An isoleucine on a loop of bacterial riboflavin kinase sat at the middle of this site, surrounded in the starting model by side chains from the first helix and two strands of a 76-residue minibinder. All structures and effects described here came from computer prediction, and none was confirmed by experiment.

Target sequence: MTVTSRVVHGSKHGRSIGYPTVNLAVTDAVRAAFKEYGVYAVCAMVRGEAYCGALFWGVRSLFIEMDPVCEISLLDFSGDVYGEQVSVEVIQRIRPAVTVVDKDELKQLIKKDIQDAQKAYDLFRS

Starting binder sequence: QRFEDLPPEIQERIRKKVRYLLEQGMLEFKGDSTTLIFIADDDYDFDDDDENIPYYRVTIYKDGSFEVEFIDPANQ

Modelled complex:
């Protein structure tokens, strides 16, 4: 399953684990493509190149905001792609949305998500 | 600062968040309650390595009631 959306400015919540993050506009296509909140292993096509990604679709745990976000942590990516279209091929959903109690728990969860996404991506590309 | 003294928009967002967590079964209770934090700075950047960011400490009870404490470590 593939969905395309435009890169928008993300909130300044950052990811302190060093993975570049791409925020996609939450369009009707994005909402239809991701029926359940969670983290998905994805293949992201950025400027014609494929990258491994961990896509978060959901409501951020450590903030009171209730609007969902579509945010991809990309492996081995660098550069500014604001305003560009990104095509996302979903490999698999790797976990549901969960609650974390603090920033440290969130950081460890993101690190695991990227490791799991990379494993799925490597099998997908093999 | 007490929950009732927070801006009404913030109060409603916290109520919605607590309801969401309860309804989705996303809370793990070890006793009658569980405690979470929510960062109170919408512009907070995890890469800043700043530990003095204000937050809400929210204690949620099995009956759906909750208590909120606003914590500003800079004013400790």
């Amino acid at each position: 399953m593939t969905v395309t959306s435009r890169v928008v400015h993300g909130s300044k919540h950052g990811r302190s684990i060093g993975y570049p993050t791409v925020n996609l506009a939450v369009t009707d296509a994005v909402r239809a493509a991701f029926k359940e909140y969670g983290v998905y292993a994805v293949c992201a096509m950025v400027r014609g190149e494929a990258y491994c990604g961990a896509l978060f679709w959901g409501v951020r745990s450590l903030f009171i905001e209730m609007d969902p976000v579509c945010e991809i942590s990309l492996l081995d990516f660098s550069g500014d792609v604001y305003g560009e279209q990104v095509s996302v091929e979903v490999i698999q959903r790797i976990r549901p949305a969960v609650t974390v109690v603090d920033k440290d728990e969130l950081k460890q969860l993101i690190k695991k998500d990227i490791q799991d996404a990379q494993k799925a991506y490597d099998l997908f590309r093999s | 600062q007490r929950f009732e003294d927070l801006p009404p928009e913030i109060q409603e967002r916290i109520r919605k968040k607590v309801r969401y967590l309860l309804e989705q079964g996303m809370l793990e209770f070890k006793g009658d309650s569980t405690t979470l934090i929510f960062i109170a700075d919408d512009d907070y950047d995890f890469d800043d390595d700043d530990e003095n960011i204000p937050y809400y400490r929210v204690t949620i009870y099995k009956d759906g009631s909750f208590e909120v404490e606003f914590i500003d470590p800079a004013n400790q």

That isoleucine was the target's Ile64, contacted by the binder's Ile10, Arg13, Ile14, Phe38 and Tyr56. Each round tested one mutation against the working design, the best one up to that point.

The first round put phenylalanine in place of Met26, a binder loop residue lying against the target's Ala97 and Val98. The modelled interface deteriorated. The ring rested on target Thr99 instead, suggesting that flexible methionine fitted the original spot better.

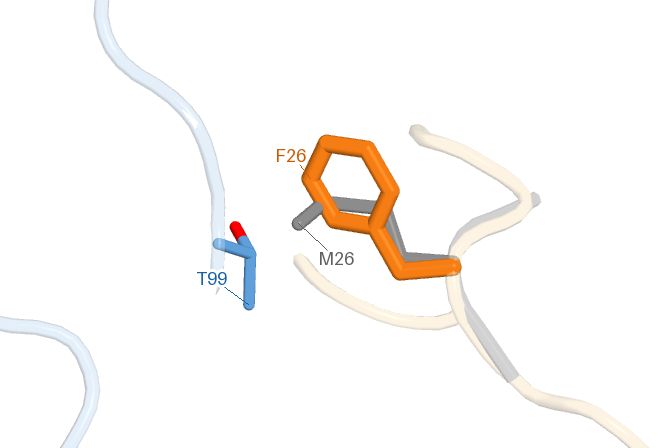
Phenylalanine in place of Met26 near target Thr99, with the old side chain gray, the new one orange and target residues blue. These views use one predicted model apiece and draw its polar contacts as dashes; some don't hold up in repeat predictions, and the text doesn't count them.

Next came valine in place of Glu51, on a binder loop that only brushed the target's Lys103. Predicted affinity was essentially unchanged, and the glutamate stayed. Valine made no lasting target contact, so the charge here probably contributed little.

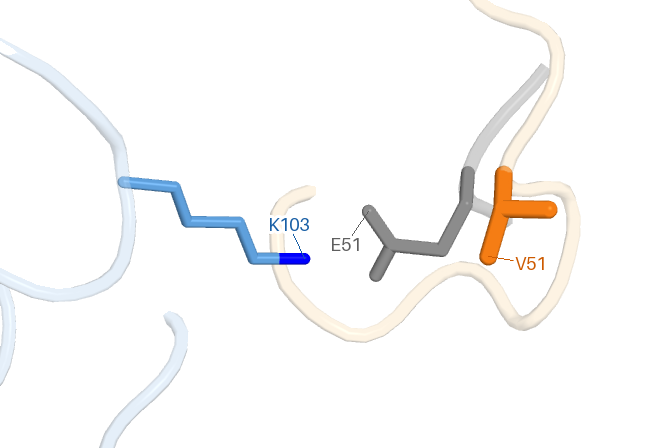
Valine in place of Glu51, with target Lys103.

The third round tried glutamate in place of Lys17. From the binder's first helix, this lysine hydrogen-bonded to the backbone of target Arg60 and Phe63 and leaned on Met66. The mutation was predicted to weaken binding greatly, and no reliable complex emerged. Lysine can donate hydrogen bonds to backbone carbonyls, whereas a carboxylate would likely repel them.

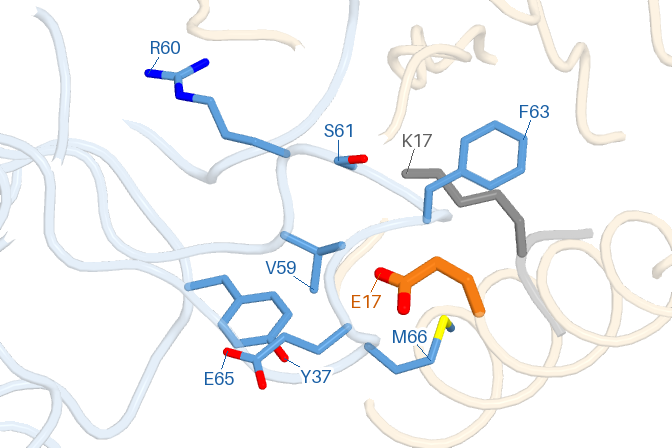
Glutamate in place of Lys17, with target Arg60, Phe63, Met66 and their neighbors.

Serine in place of Phe46 removed a binder loop ring that touched the target's His13, Gly14, Leu62, Phe63, Lys103 and Leu106, while its backbone bonded to His13. The modelled interaction held about steady, and the mutation was not kept. Serine lay against His13 and hydrogen-bonded to the backbone of target Lys12. Either that bond compensated, or the ring mattered less than its contacts implied.

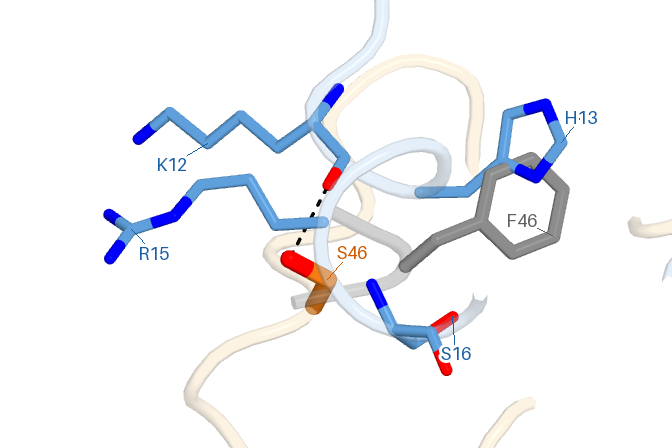
Serine in place of Phe46, with target Lys12, His13, Arg15 and Ser16.

Round five placed arginine in place of Ile37, a residue of the binder's first strand that rested against target Asp102. The modelled interface improved, and this became the working design. Arginine only grazed target Leu62, while the backbone of binder Phe46 gained a hydrogen bond to target Lys103. A positive charge may suit the surroundings of Asp102, but no salt bridge appeared, and the contacts did not clearly explain the gain.

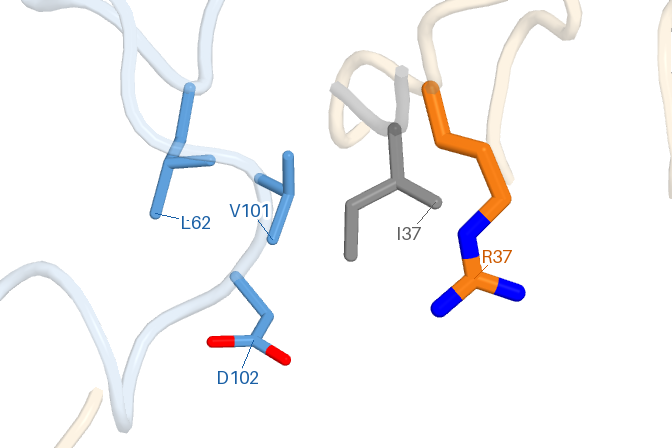
Arginine in place of Ile37, with target Leu62, Val101 and Asp102.

Leucine in place of Tyr20 followed, at a binder helix position touching the target's Tyr37, Val59 and Met66. Predicted affinity was lower. Leucine kept Val59 and Met66 but lost Tyr37, and binder Arg13 lost a salt bridge to target Glu65. The shorter side chain may not have reproduced tyrosine's fit.

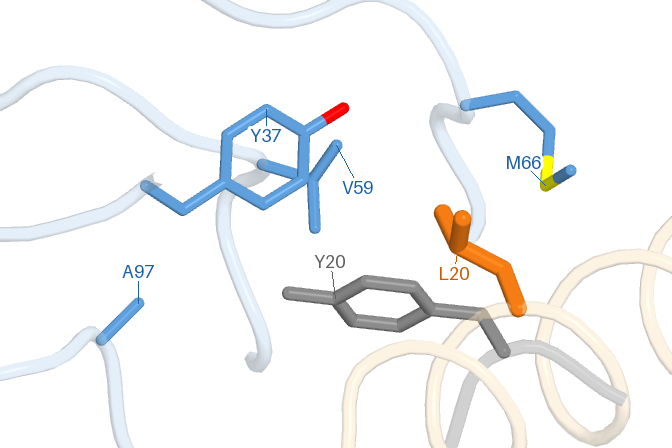
Leucine in place of Tyr20, with target Tyr37, Val59, Met66 and Ala97.

The seventh round introduced methionine in place of Leu21, a binder helix residue in faint contact with target Thr99. It was strongly disfavored by the calculation. Methionine settled onto Thr99, but binder Leu36 lost that partner and binder Met26 left target Ala97 and Val98. The longer chain apparently displaced its neighbors.

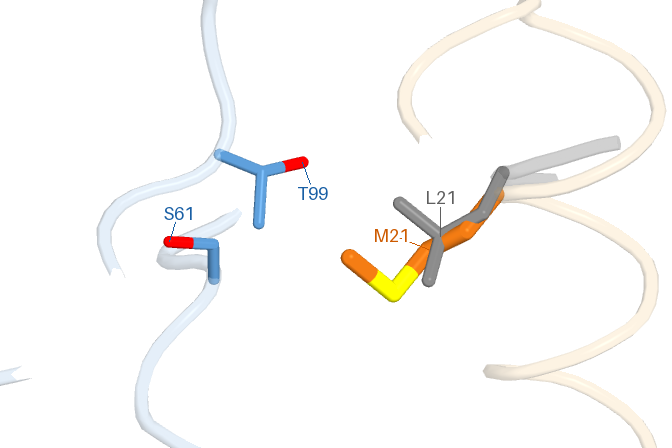
Methionine in place of Leu21, with target Ser61 and Thr99.

Glutamate in place of Asp45 lengthened a binder loop residue that skimmed the target's Lys12 and His13. The modelled interaction got weaker. Glutamate still skimmed Lys12, and a salt bridge to target Lys103 passed from binder Asp49 to Asp50. This hinted at a rearranged loop, though the cause of the loss remained unclear.

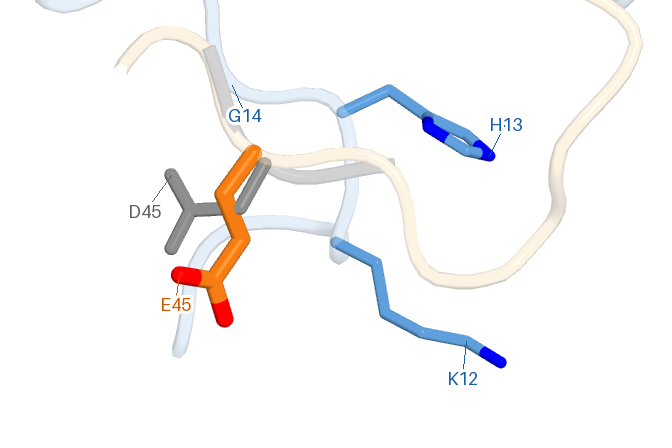
Glutamate in place of Asp45, with target Lys12, His13 and Gly14.

Round nine returned to glutamate in place of Lys17, now with Arg37 in the binder and the lysine still bonded to the backbone of target Arg60 and Phe63. The mutation was predicted to weaken binding. The binder docked differently, with glutamate against target Val98 and Thr99 and hydrogen-bonded to Thr99 and the Val100 backbone. These new partners evidently did not make up for the original arrangement.

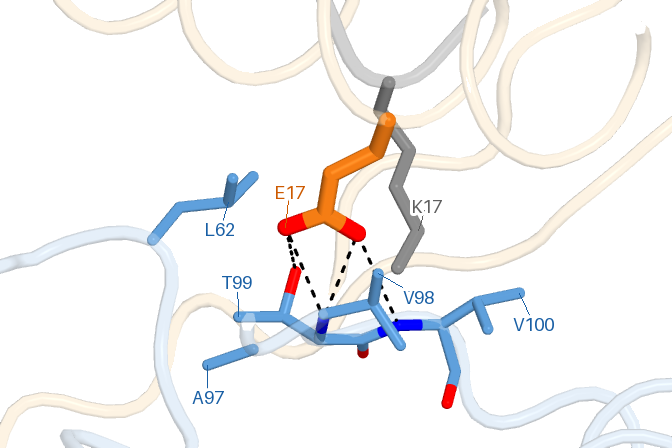
Glutamate in place of Lys17, with target Val98, Thr99, Val100 and nearby residues.

Leucine in place of Phe46 revisited the binder ring lying across target His13, Gly14, Leu62, Phe63, Lys103 and Leu106. The calculation was roughly indifferent, so phenylalanine remained. Leucine retained His13, Phe63 and Lys103 and let go of the others. As with serine, the position seemed not to depend on an aromatic ring.

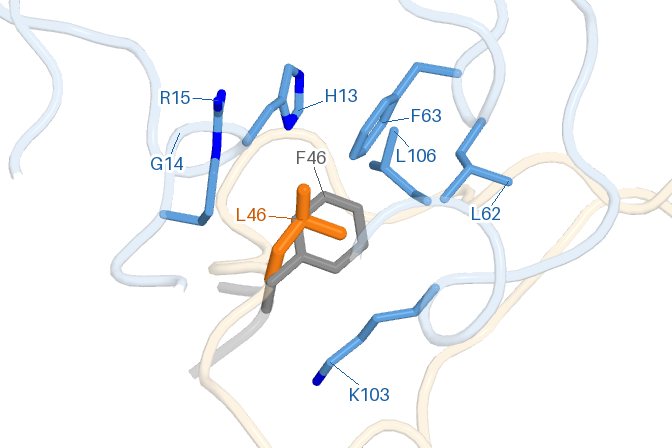
Leucine in place of Phe46, with target His13, Phe63, Lys103 and surrounding residues.

The eleventh round set valine in place of Tyr56, which reached from the binder's second strand to target Ile64. Predicted affinity was far lower, with no dependable docking arrangement. Valine was probably too short to complete the enclosure of Ile64, and the ring may also have supported the binder's fold.

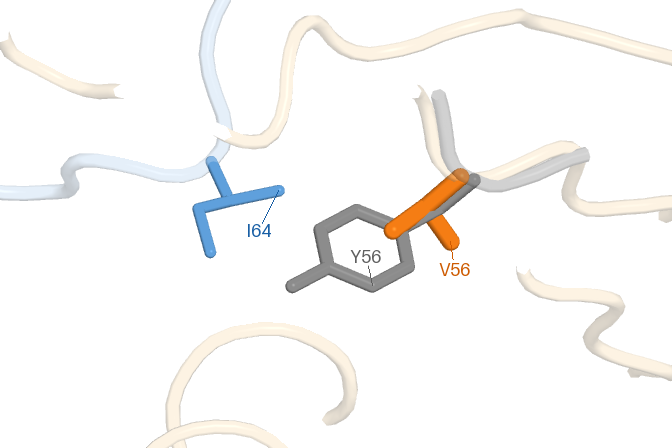
Valine in place of Tyr56, with target Ile64.

Tyrosine in place of Lys17 then altered the binder's link to target Met66 and the backbone of Arg60 and Phe63. The modelled interface deteriorated sharply, and the binder could not be placed with confidence. Taken with the glutamate results, this suggested a need for a slender, positively charged hydrogen-bond donor.

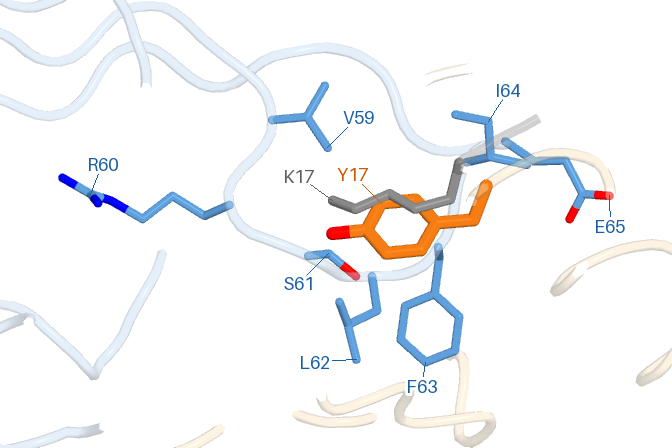
Tyrosine in place of Lys17, with the target loop from Val59 to Glu65.

Phenylalanine in place of Tyr20 removed only a hydroxyl from the binder ring touching target Tyr37, Val59 and Met66. The modelled interaction got much weaker. Those contacts all survived, although binder Ile14 lost target Ile64 and binder Phe38 lost target Leu62. Leucine also lacked the hydroxyl, so it may have helped seat the helix, but no hydrogen bond to the target accounted for so large an effect.

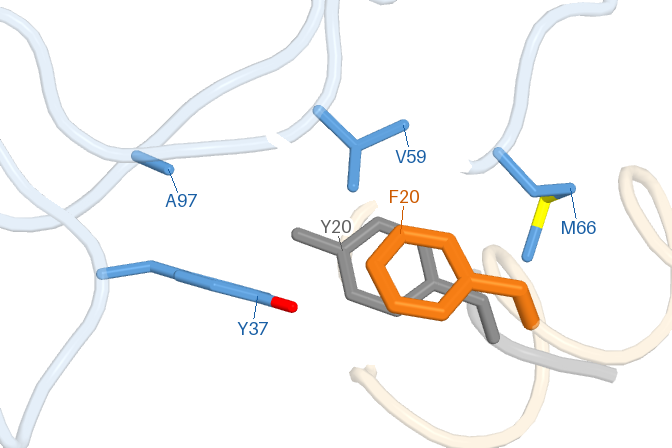
Phenylalanine in place of Tyr20, with target Tyr37, Val59, Met66 and Ala97.

Round fourteen tried tyrosine in place of Asp47, a binder loop residue in light contact with target Ser16. The calculation disfavored it. The new residue's backbone hydrogen-bonded to Ser16, but the binder shifted, its Tyr20 leaving target Tyr37 and its Met26 leaving target Ala97 and Val98. Accommodating the ring may have cost those distant contacts.

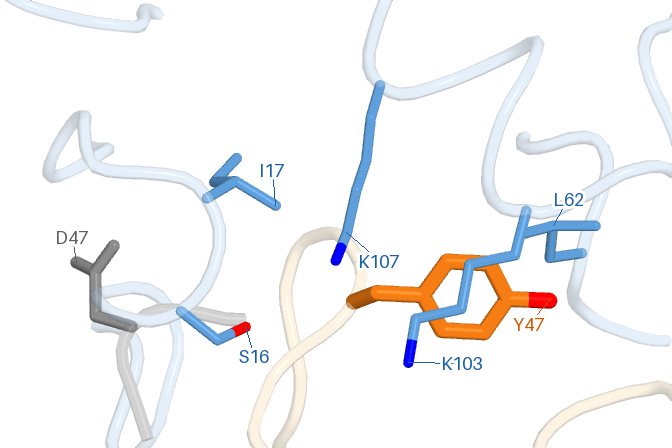
Tyrosine in place of Asp47, with target Ser16, Ile17, Leu62, Lys103 and Lys107.

Proline in place of Asp42 changed a binder loop residue whose backbone hydrogen-bonded to target His13. This was predicted to strengthen binding and was carried forward alongside Arg37. Proline lay against target Glu65, and its backbone bonded to target Arg60. It plausibly stiffened the loop, and it removed an acid that had sat close to Glu65 in some earlier models.

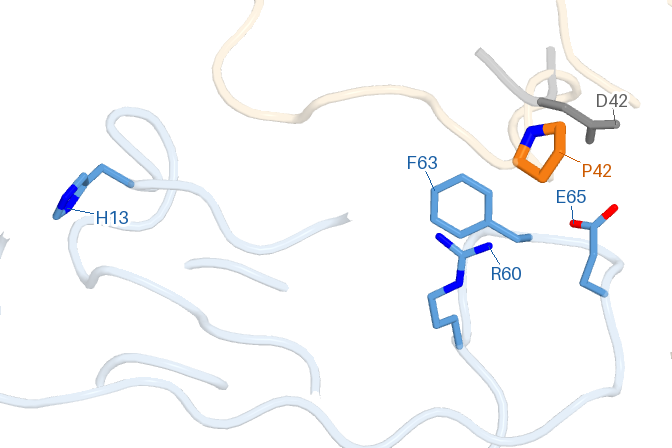
Proline in place of Asp42, with target His13, Arg60, Phe63 and Glu65.

Next, arginine in place of Asp47 reversed a binder charge that loosely bordered the target stretch from Lys12 to Ser16. Predicted affinity was much lower. Arginine rested on Ser16 and made a backbone hydrogen bond to it. Like tyrosine, it added bulk and removed an acid that probably complemented the target's Lys12 and Arg15, and its positive charge may have added repulsion.

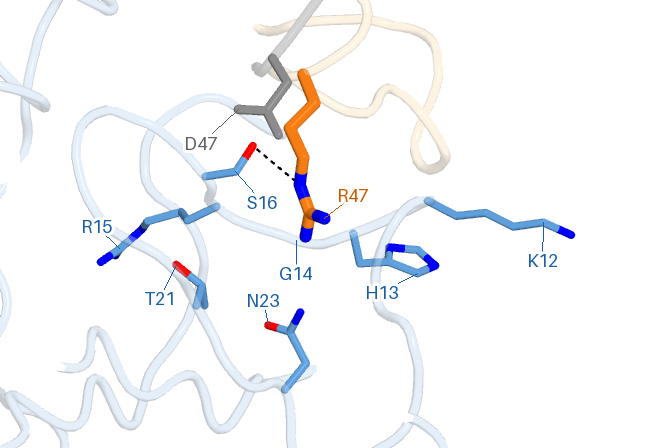
Arginine in place of Asp47, with target Lys12 through Ser16, Thr21 and Asn23.

Round seventeen used methionine in place of Lys16, a binder helix residue at the fringe of target Met66. The modelled interface stayed much the same, and lysine was retained. The two methionines made closer contact, perhaps too exposed to be worth much.

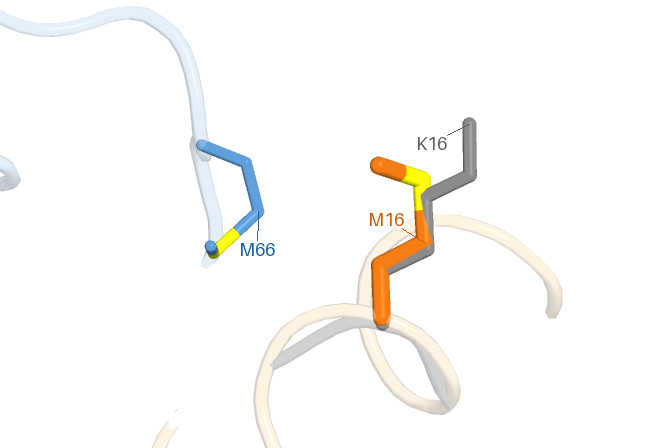
Methionine in place of Lys16, with target Met66.

Arginine in place of Ile39 changed a binder strand residue that touched target Phe63 and paired backbone to backbone with Leu62. The calculation disfavored it heavily and gave no trustworthy complex. A long, charged chain probably suited this nonpolar spot poorly, especially with target Lys103 nearby.

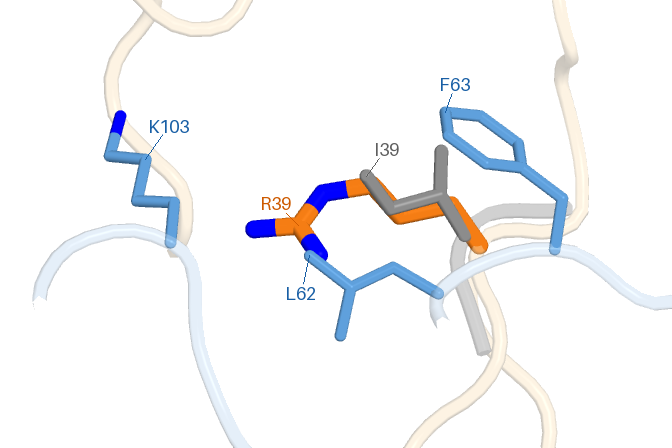
Arginine in place of Ile39, with target Leu62, Phe63 and Lys103.

The best design overall carried arginine in place of Ile37 and proline in place of Asp42. Its interface was confidently modelled, and its predicted affinity was far higher than at the start.

Final binder sequence: QRFEDLPPEIQERIRKKVRYLLEQGMLEFKGDSTTLRFIADPDYDFDDDDENIPYYRVTIYKDGSFEVEFIDPANQ

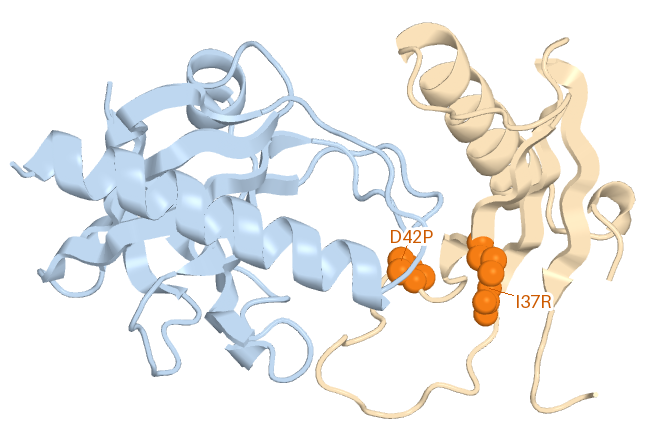
The final complex, with the target pale blue, the binder pale orange and the side chains that differ from the start as orange spheres.

Taken together, the predictions favored a binder that gripped the target loop from Arg60 to Met66. The key binder residues were Lys17 as a donor to that loop's backbone, nonpolar Ile39 against target Phe63, the large ring of Tyr56 on target Ile64, and Tyr20 with its hydroxyl intact. Binder Ile10, Ile14 and Phe38 also surrounded Ile64 but were never varied. At the edges, the calculation preferred Leu21, Met26, Arg37, Pro42 and short acids at binder positions 45 and 47, while positions 16, 46 and 51 tolerated the substitutions tried. It argued against an acid or ring at binder position 17, a positive charge at 39, a small residue at 56, and extra bulk that traded established contacts for a new one.